Antibody variants against an MqsR family toxin

The target is an MqsR family toxin from a type II toxin-antitoxin system in Spirochaetota, and the sequence used may be a single domain of it.

Target sequence: MNNIIAAQLFIQRLKPLLEQNKVVFDPRNQKTMRFLLEEDMDESDVFEYLRKLDSSNYYDGPKADRNGEAGDIMMFLYPYEKTRIYIKLKIWTDKNGDFGAVISFHEEGDYD

The binder is an antibody Fv, made of the variable domains of a heavy chain (HC) and a light chain (LC).

Starting design: VH: QVQLQESGPGLVKPSQTLSLTCSFSGFSLSTTDVGVGWIRQPSGKGLEWLAYIYSGGLPVYNPSLKSRLTISKDTSKNQVSLKITSVTAADTAVYFCARHRILKTDYWGQGTLVTVSS VL: DIQMTQSTSSLSASVGDRVTITCRASQRGEISVAWYQQKPGKAVKLLIYYADILQSGVPSRFSGSGSGTDYTLTISSLQQEDFATYFCQQVSYISFTFGQGTKLEIK

Modelled complex:
Amino acid sequence: MNNIIAAQLFIQRLKPLLEQNKVVFDPRNQKTMRFLLEEDMDESDVFEYLRKLDSSNYYDGPKADRNGEAGDIMMFLYPYEKTRIYIKLKIWTDKNGDFGAVISFHEEGDYD
Amino acid sequence: QVQLQESGPGLVKPSQTLSLTCSFSGFSLSTTDVGVGWIRQPSGKGLEWLAYIYSGGLPVYNPSLKSRLTISKDTSKNQVSLKITSVTAADTAVYFCARHRILKTDYWGQGTLVTVSS
Amino acid sequence: DIQMTQSTSSLSASVGDRVTITCRASQRGEISVAWYQQKPGKAVKLLIYYADILQSGVPSRFSGSGSGTDYTLTISSLQQEDFATYFCQQVSYISFTFGQGTKLEIK
Repeated sequence: MNNIIAAQLFIQRLKPLLEQNKVVFDPRNQKTMRFLLEEDMDESDVFEYLRKLDSSNYYDGPKADRNGEAGDIMMFLYPYEKTRIYIKLKIWTDKNGDFGAVISFHEEGDYD
Repeated sequence: QVQLQESGPGLVKPSQTLSLTCSFSGFSLSTTDVGVGWIRQPSGKGLEWLAYIYSGGLPVYNPSLKSRLTISKDTSKNQVSLKITSVTAADTAVYFCARHRILKTDYWGQGTLVTVSS
Repeated sequence: DIQMTQSTSSLSASVGDRVTITCRASQRGEISVAWYQQKPGKAVKLLIYYADILQSGVPSRFSGSGSGTDYTLTISSLQQEDFATYFCQQVSYISFTFGQGTKLEIK
């Protein structure tokens, strides 16, 4: 139950960052980049999905970044055609301000 | 239609600060899918990335040079600037600005030569 | 940061040859790789992004491949205009490291 509240707060932090152009992509996730290319999506398409997130899409988190980088991690599943999109997001604050990153955006279940 | 153009001082004396400006057209830093950055190339050498700044203001720096670099943007003027402090002869190079999108650096300026000389 | 190594600094070839240029990443794992062509007096040109996607307007004789740590750029039938310096690049949201470059020269 606390994790659903955490997801709500995370989404509330995310939405201003989207409006301020402060969410970037991490192109290192091959599954994400392959998915975007296969589905003919660009950054703006992804951001429209992020704007539609709510706590009913919660999957997992909050978690620390597994690479030791700063930030809070949250995972979501969003309905898409006959599957769901696995969405992994990061939000952090540093001396330059508040920022977010899309770490994963690809078909669920393909990550194993 | 996307164009980027570098401007700089041409000649800088050692220990001074090098200032560069990239002016661009055909796109804006008001969207979430773009950044502009700087790459340099000493004569006869390879390409070295310096810094990028995303449309939302996130700067990223090459760790080997980070202490000497400052990148900034002026969205309303379609400009991105780079400052390099405490220059030496090793900073003599052609400086390029370029547009970065998620996967690629797809448009480059023609470059501007900066010589550091006494 | 991930380092990108192009172990061959110079490569000689003739028009019509099949040429491969290699690039090795210092770490295993997911990376995004791009390839660029540079000729004197010309703007740097993107050829390949995401390891194997051909940039629009680039001739189909160029192709990319690789995974893990080893990546290649291939020119299937070398043309006179392909003599240039080629760079690989690792791309992330925080790092944009180039390889040292491989100069392709006429034999």

The site takes in target residues N21 to Q30, helical residues such as M33, L37, E43 and F47, and the strands and loop around W92 and F99. Binder residues carry the prefix HC or LC, and all others belong to the target. Numbering runs sequentially along each chain and follows no antibody scheme.

Every structure and binding outcome here comes from computation, not experiment. Each variant is made from the best design so far, called the incumbent, and compared with it.

What effect does LC S32->I have on affinity for the target?

Result: Predicted affinity decreases. LC S32, in CDR-L1, rests against target P27. The variant cannot be placed reliably on the target, so its contacts are unknown, but a branched, nonpolar isoleucine may be too bulky beside this loop. The starting design remains the incumbent.

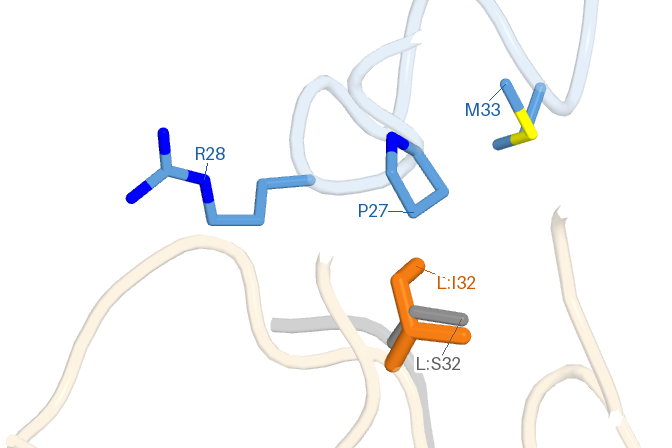
LC S32->I is shown near target P27, R28 and M33, with the old side chain gray, the new one orange and target residues blue. These views use one predicted model apiece and draw its polar contacts as dashes; the text counts only contacts that most of the models share.

Is HC D33->K good or bad for binding?

Result: Bad, by prediction. HC D33, in CDR-H1, lies against target E43, bringing like charges together. Lysine might seem a natural remedy, yet the variant has no dependable bound model. Reversing the charge is not enough, perhaps because the long side chain lacks room. The mutation is dropped.

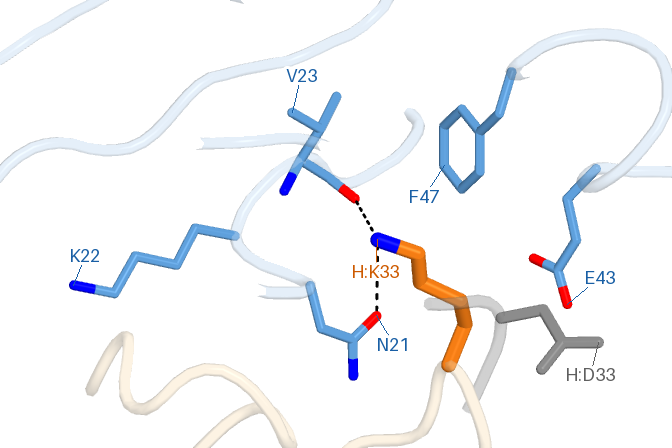
HC D33->K is shown with target N21, V23, E43 and F47.

Would HC S30->T/HC L58->V be worth keeping?

Result: No, predicted binding declines. HC S30 hydrogen-bonds to target N21 through its backbone, which threonine could also do. HC L58, in CDR-H2, sits on a hydrophobic patch of target V24, W92 and F99, which the shorter valine may reach less well. The variant's placement is uncertain, however, and neither mutation is tested alone.

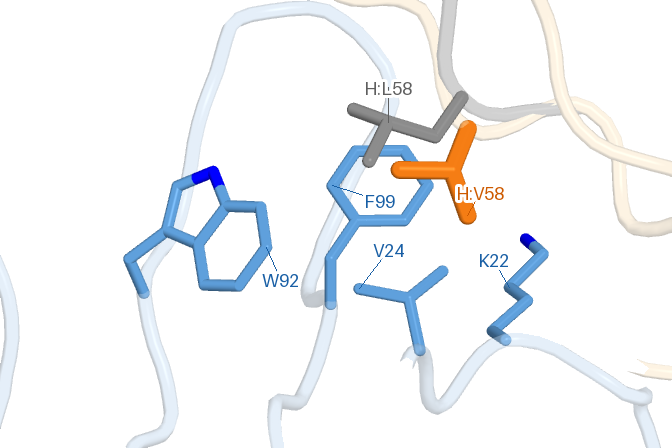
HC L58->V is shown with target V24, W92 and F99.

Does HC T32->L/LC Y93->R compromise binding?

Result: Yes, predicted binding is severely compromised. HC T32 touches target N21 and F47. LC Y93, in CDR-L3, lies along target V24, F25 and D26 and hydrogen-bonds to E69 and K90. No trustworthy complex emerges for the variant. Arginine probably cannot replace both the ring and the hydroxyl of tyrosine, and leucine may crowd its neighbors, but the two effects cannot be separated.

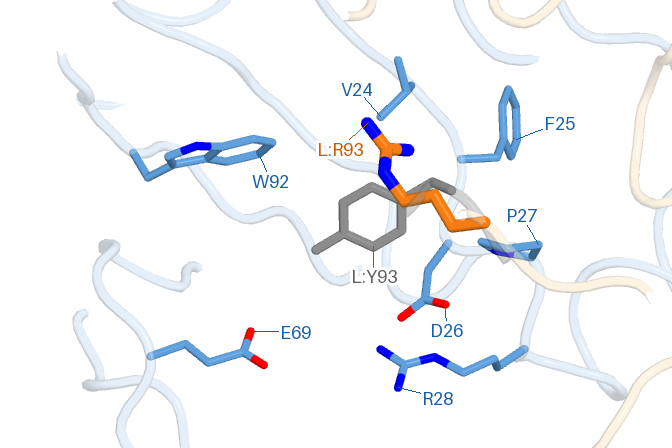
LC Y93->R is shown with target V24, F25, D26, E69 and W92.

How would HC G56->H/LC S92->F change the interaction with the target?

Result: It is predicted to weaken it greatly. HC G56 forms a backbone-to-backbone hydrogen bond with target N21, and LC S92 leans on target R28. Both mutations put a ring where a small residue approaches the target closely. Crowding is plausible, though the variant's geometry is too uncertain to confirm it.

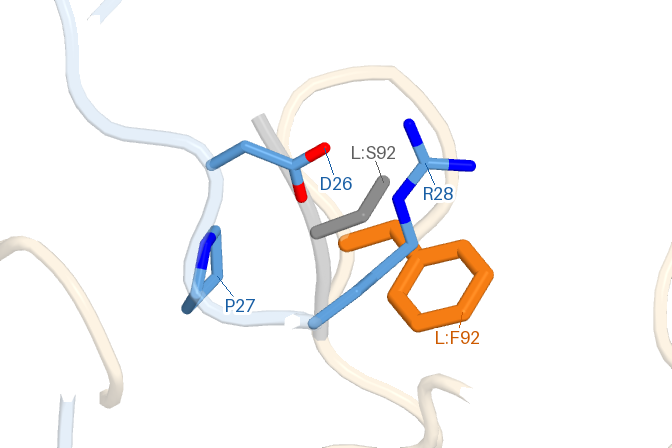
LC S92->F is laid onto the incumbent's pose beside target D26, P27 and R28.

What does HC T32->A/LC A51->T do to affinity?

Result: Predicted affinity increases, and this variant becomes the incumbent. HC A32 keeps the threonine's contact with target F47 but gives up N21. LC A51 has no steady partner, whereas LC T51 hydrogen-bonds to target Q30. Elsewhere, HC D33 leaves the like-charged target E43 for F25, and HC L58 loses touch with target V24. The new hydrogen bond and the eased repulsion may both help, so the credit belongs to the pair.

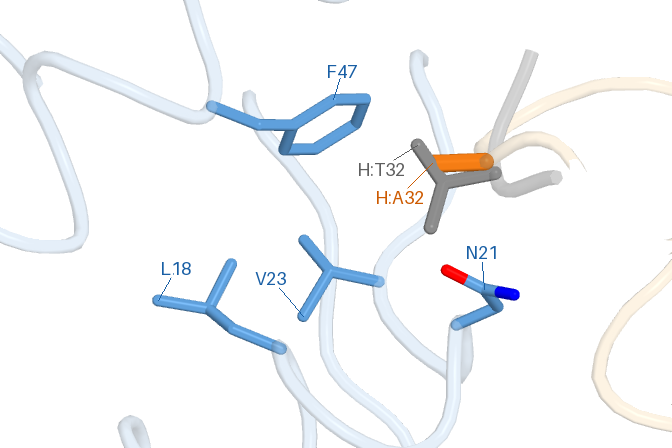
HC T32->A is shown with target L18, N21, V23 and F47.

Is HC L103->T/LC Y93->N good or bad for binding?

Result: Very bad, by prediction. In the new incumbent, HC L103 of CDR-H3 touches target P27, and LC Y93 covers target V24, D26 and W92. The variant settles into no clear arrangement. Both replacements are smaller and polar, and losing the tyrosine's broad face is a plausible cause, although it is not isolated here.

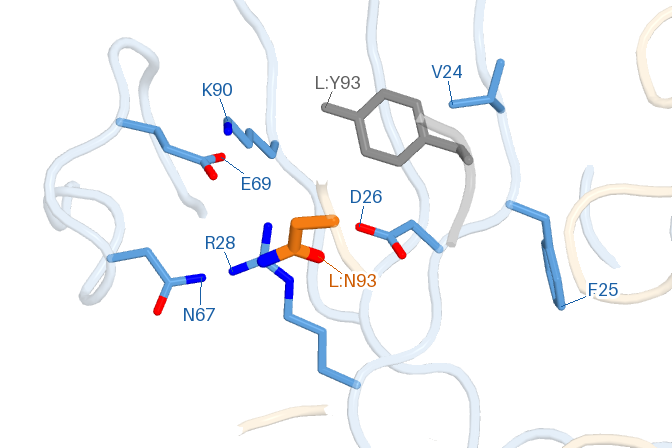
LC Y93->N is laid onto the incumbent's pose near target V24, D26, E69 and K90.

If HC Y54->A/LC Y93->R were adopted, would it be worth keeping?

Result: No, predicted binding declines sharply. HC Y54 and LC Y93 both meet target V24, and the latter also reaches D26 and W92. The new contacts cannot be read reliably, but removing both rings probably uncovers hydrophobic surface. LC Y93->R has now fared poorly with two different partners, which casts suspicion on it without clearing them.

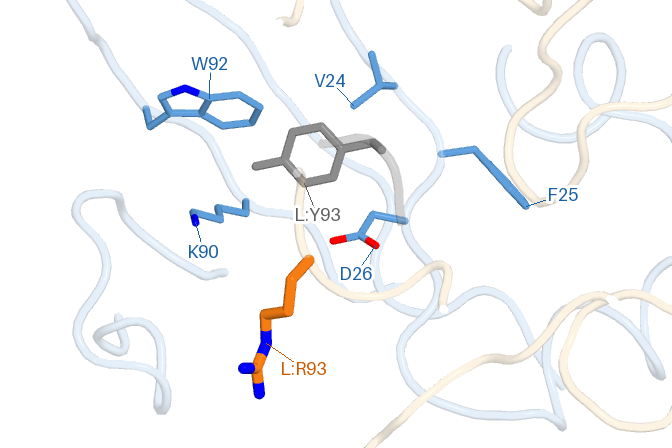
LC Y93->R is laid onto the incumbent's pose near target V24, D26, K90 and W92.

Does LC Y50->R compromise binding?

Result: Yes, and the predicted loss is large. LC Y50, in CDR-L2, spreads over target P27, N29, Q30 and M33 and hydrogen-bonds to the backbone of N29. Where arginine would sit is unresolved. As the only mutation, it suggests that this surface suits a flat aromatic ring far better than a flexible, charged chain.

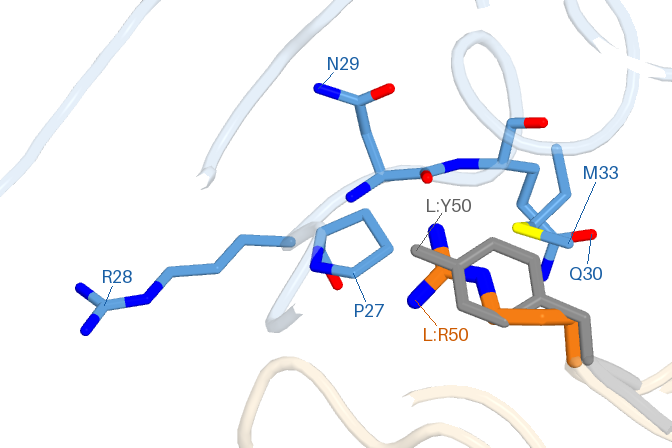
LC Y50->R is laid onto the incumbent's pose beside target P27, N29, Q30 and M33.

How would HC P59->E change the interaction?

Result: It is predicted to strengthen it, and the mutation joins the incumbent. HC P59, in CDR-H2, simply rests against target N96, while HC E59 forms a salt bridge with neighboring K95. Pairing a carboxylate with this loop lysine is the likely source of the gain.

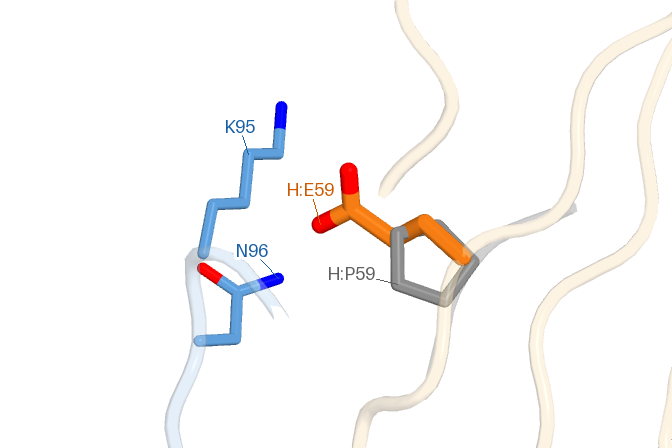
HC P59->E is shown with target K95 and N96.

What effect does HC L58->I have on affinity?

Result: Predicted affinity decreases steeply. HC L58 nestles against target W92 and F99, and isoleucine keeps both while adding V24, so the contacts do not explain the loss. Branching closer to the backbone may strain the loop or alter the fit. Even a swap between isomers can be costly, and leucine stays.

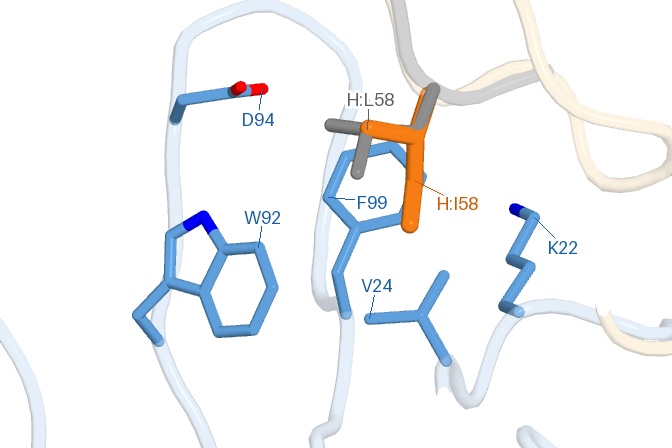
HC L58->I is shown with target V24, W92 and F99.

Is HC L58->D good or bad for binding?

Result: It is predicted to be very bad. The variant yields no reliable complex, but aspartate would bring a charge to the aromatic faces of target W92 and F99, where shedding water is expensive. Together with the valine and isoleucine variants, this suggests that the patch favors both the hydrophobicity and the shape of leucine.

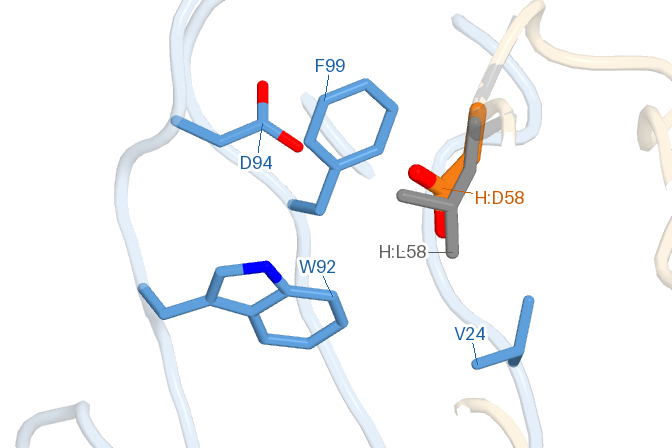
HC L58->D is shown with target V24, W92, D94 and F99.

Would HC G56->N/LC E30->Q be worth keeping?

Result: No, predicted binding falls a long way. HC G56 pairs its backbone with that of target N21, and LC E30 lies against target R28 and N29. How the variant docks is unclear. A side chain at HC position 56 may disturb the close backbone approach, as histidine also might, while glutamine removes a negative charge near target R28. Either or both could be responsible.

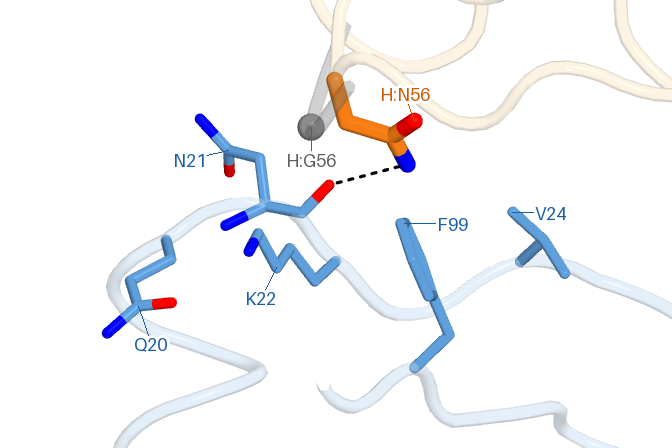
HC G56->N is shown with target Q20, N21, K22 and V24.

Does HC D33->S compromise binding?

Result: It does not; predicted binding strengthens, and the variant becomes the incumbent. Like the aspartate, HC S33 hydrogen-bonds to the backbone of target F25 and touches F25 and F47, and it adds V24. HC Y54, HC H100 and the backbone of HC I102 gain hydrogen bonds to target D26, while HC L103 leaves target P27 and LC I53 leaves target L37. Serine probably suits this spot because it hydrogen-bonds without the charge of aspartate or the charge and length of lysine.

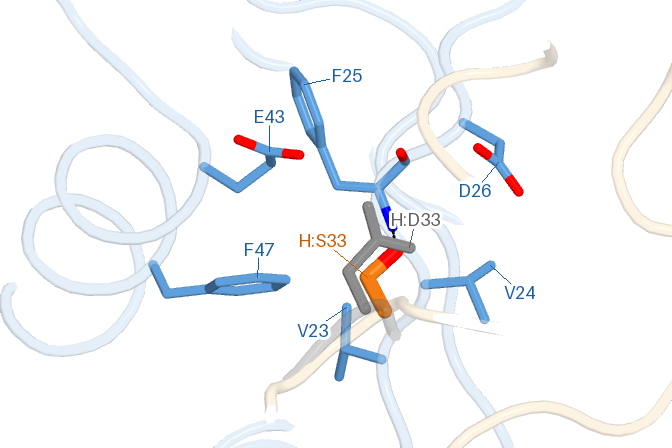
HC D33->S is shown with target V24, F25, D26, E43 and F47.

How would HC S33->L/LC Y93->W change the interaction?

Result: It is predicted to weaken it greatly. HC L33 touches target V24, F25, E43 and F47 but loses the serine's hydrogen bond. LC W93 lies against target D26, R28 and W92, giving up the tyrosine's hydrogen bonds to R28 and K90 and its contacts with V24, A101 and I103. HC Y54 and HC H100 also lose their bonds to target D26, and restored contacts with P27 and L37 do not compensate. Each mutation trades a hydroxyl for bulk, which may explain the drop.

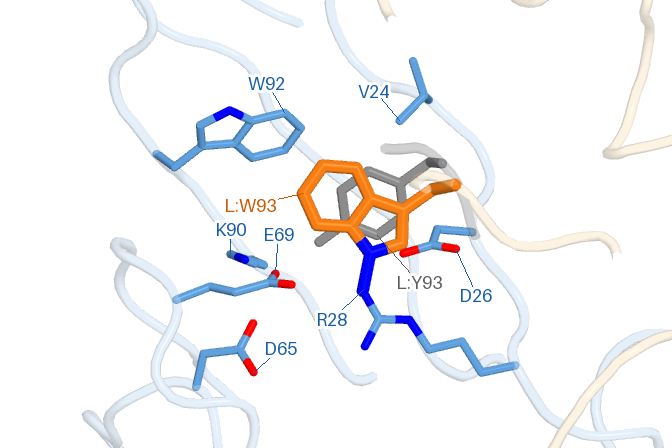
LC Y93->W is shown with target V24, D26, R28, K90 and W92.

What does HC R101->N/HC L103->G do to affinity?

Result: Predicted affinity increases, and both CDR-H3 mutations are kept. The salt bridge from HC R101 to target E43 disappears, and HC N101 finds no lasting partner. HC L103 touches target D26 and bonds to it through its backbone, whereas HC G103 only grazes target P27. Meanwhile HC S33 leaves target V24 and F25, and its side chain and backbone hydrogen-bond to E43, as does the backbone of HC A32. The smaller residues may let CDR-H1 take over this glutamate, though neither mutation can be credited alone.

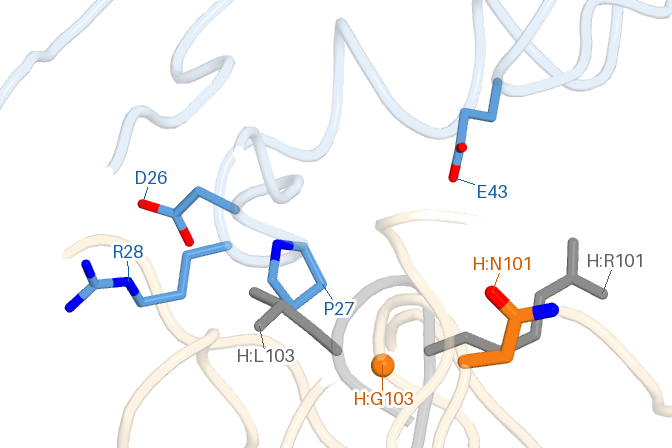
HC R101->N/HC L103->G is shown with target D26, P27, R28 and E43.

This variant is the best overall and is predicted to bind far better than the start, with a confidently modelled interface. It carries HC T32->A/HC D33->S/HC P59->E/HC R101->N/HC L103->G/LC A51->T.

Final design: VH: QVQLQESGPGLVKPSQTLSLTCSFSGFSLSTASVGVGWIRQPSGKGLEWLAYIYSGGLEVYNPSLKSRLTISKDTSKNQVSLKITSVTAADTAVYFCARHNIGKTDYWGQGTLVTVSS VL: DIQMTQSTSSLSASVGDRVTITCRASQRGEISVAWYQQKPGKAVKLLIYYTDILQSGVPSRFSGSGSGTDYTLTISSLQQEDFATYFCQQVSYISFTFGQGTKLEIK

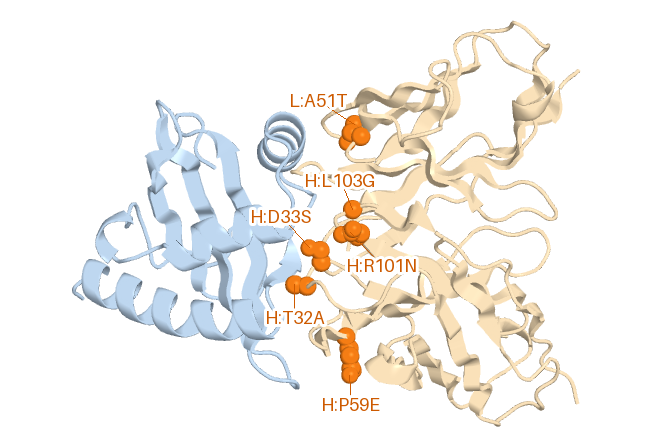
The final complex is shown with the target pale blue, the binder pale orange and the side chains that differ from the start as orange spheres.

The predictions favor a binder that covers this target's nonpolar surfaces with closely fitting side chains. In the final model, HC L58 meets target W92 and F99, and LC Y50 meets target P27, M33 and L37; single mutations support keeping both. Tyrosine also appears favored at LC position 93, where it covers target V24, D26 and W92 and bonds to E69 and K90, although that evidence comes from paired mutations. HC Y54 on target V24 and HC I102 on target F25 and M33 extend the packing.

Around these, the predictions favor small residues: alanine and serine at HC positions 32 and 33 by target F47 and E43, glycine at HC position 56 by target N21, and serine at LC position 32 by target P27. They also favor glutamate at HC position 59, which ends up hydrogen-bonded to target N96 instead of bridging to K95. HC N101 with HC G103, and LC T51 with HC A32, are supported only as pairs, and the bond from LC T51 to target Q30 is absent from the final model.

The predictions argue against adding bulk where the chains approach closely, replacing the interface tyrosines, putting a charge at HC position 33, and changing either the shape or the polarity of HC L58.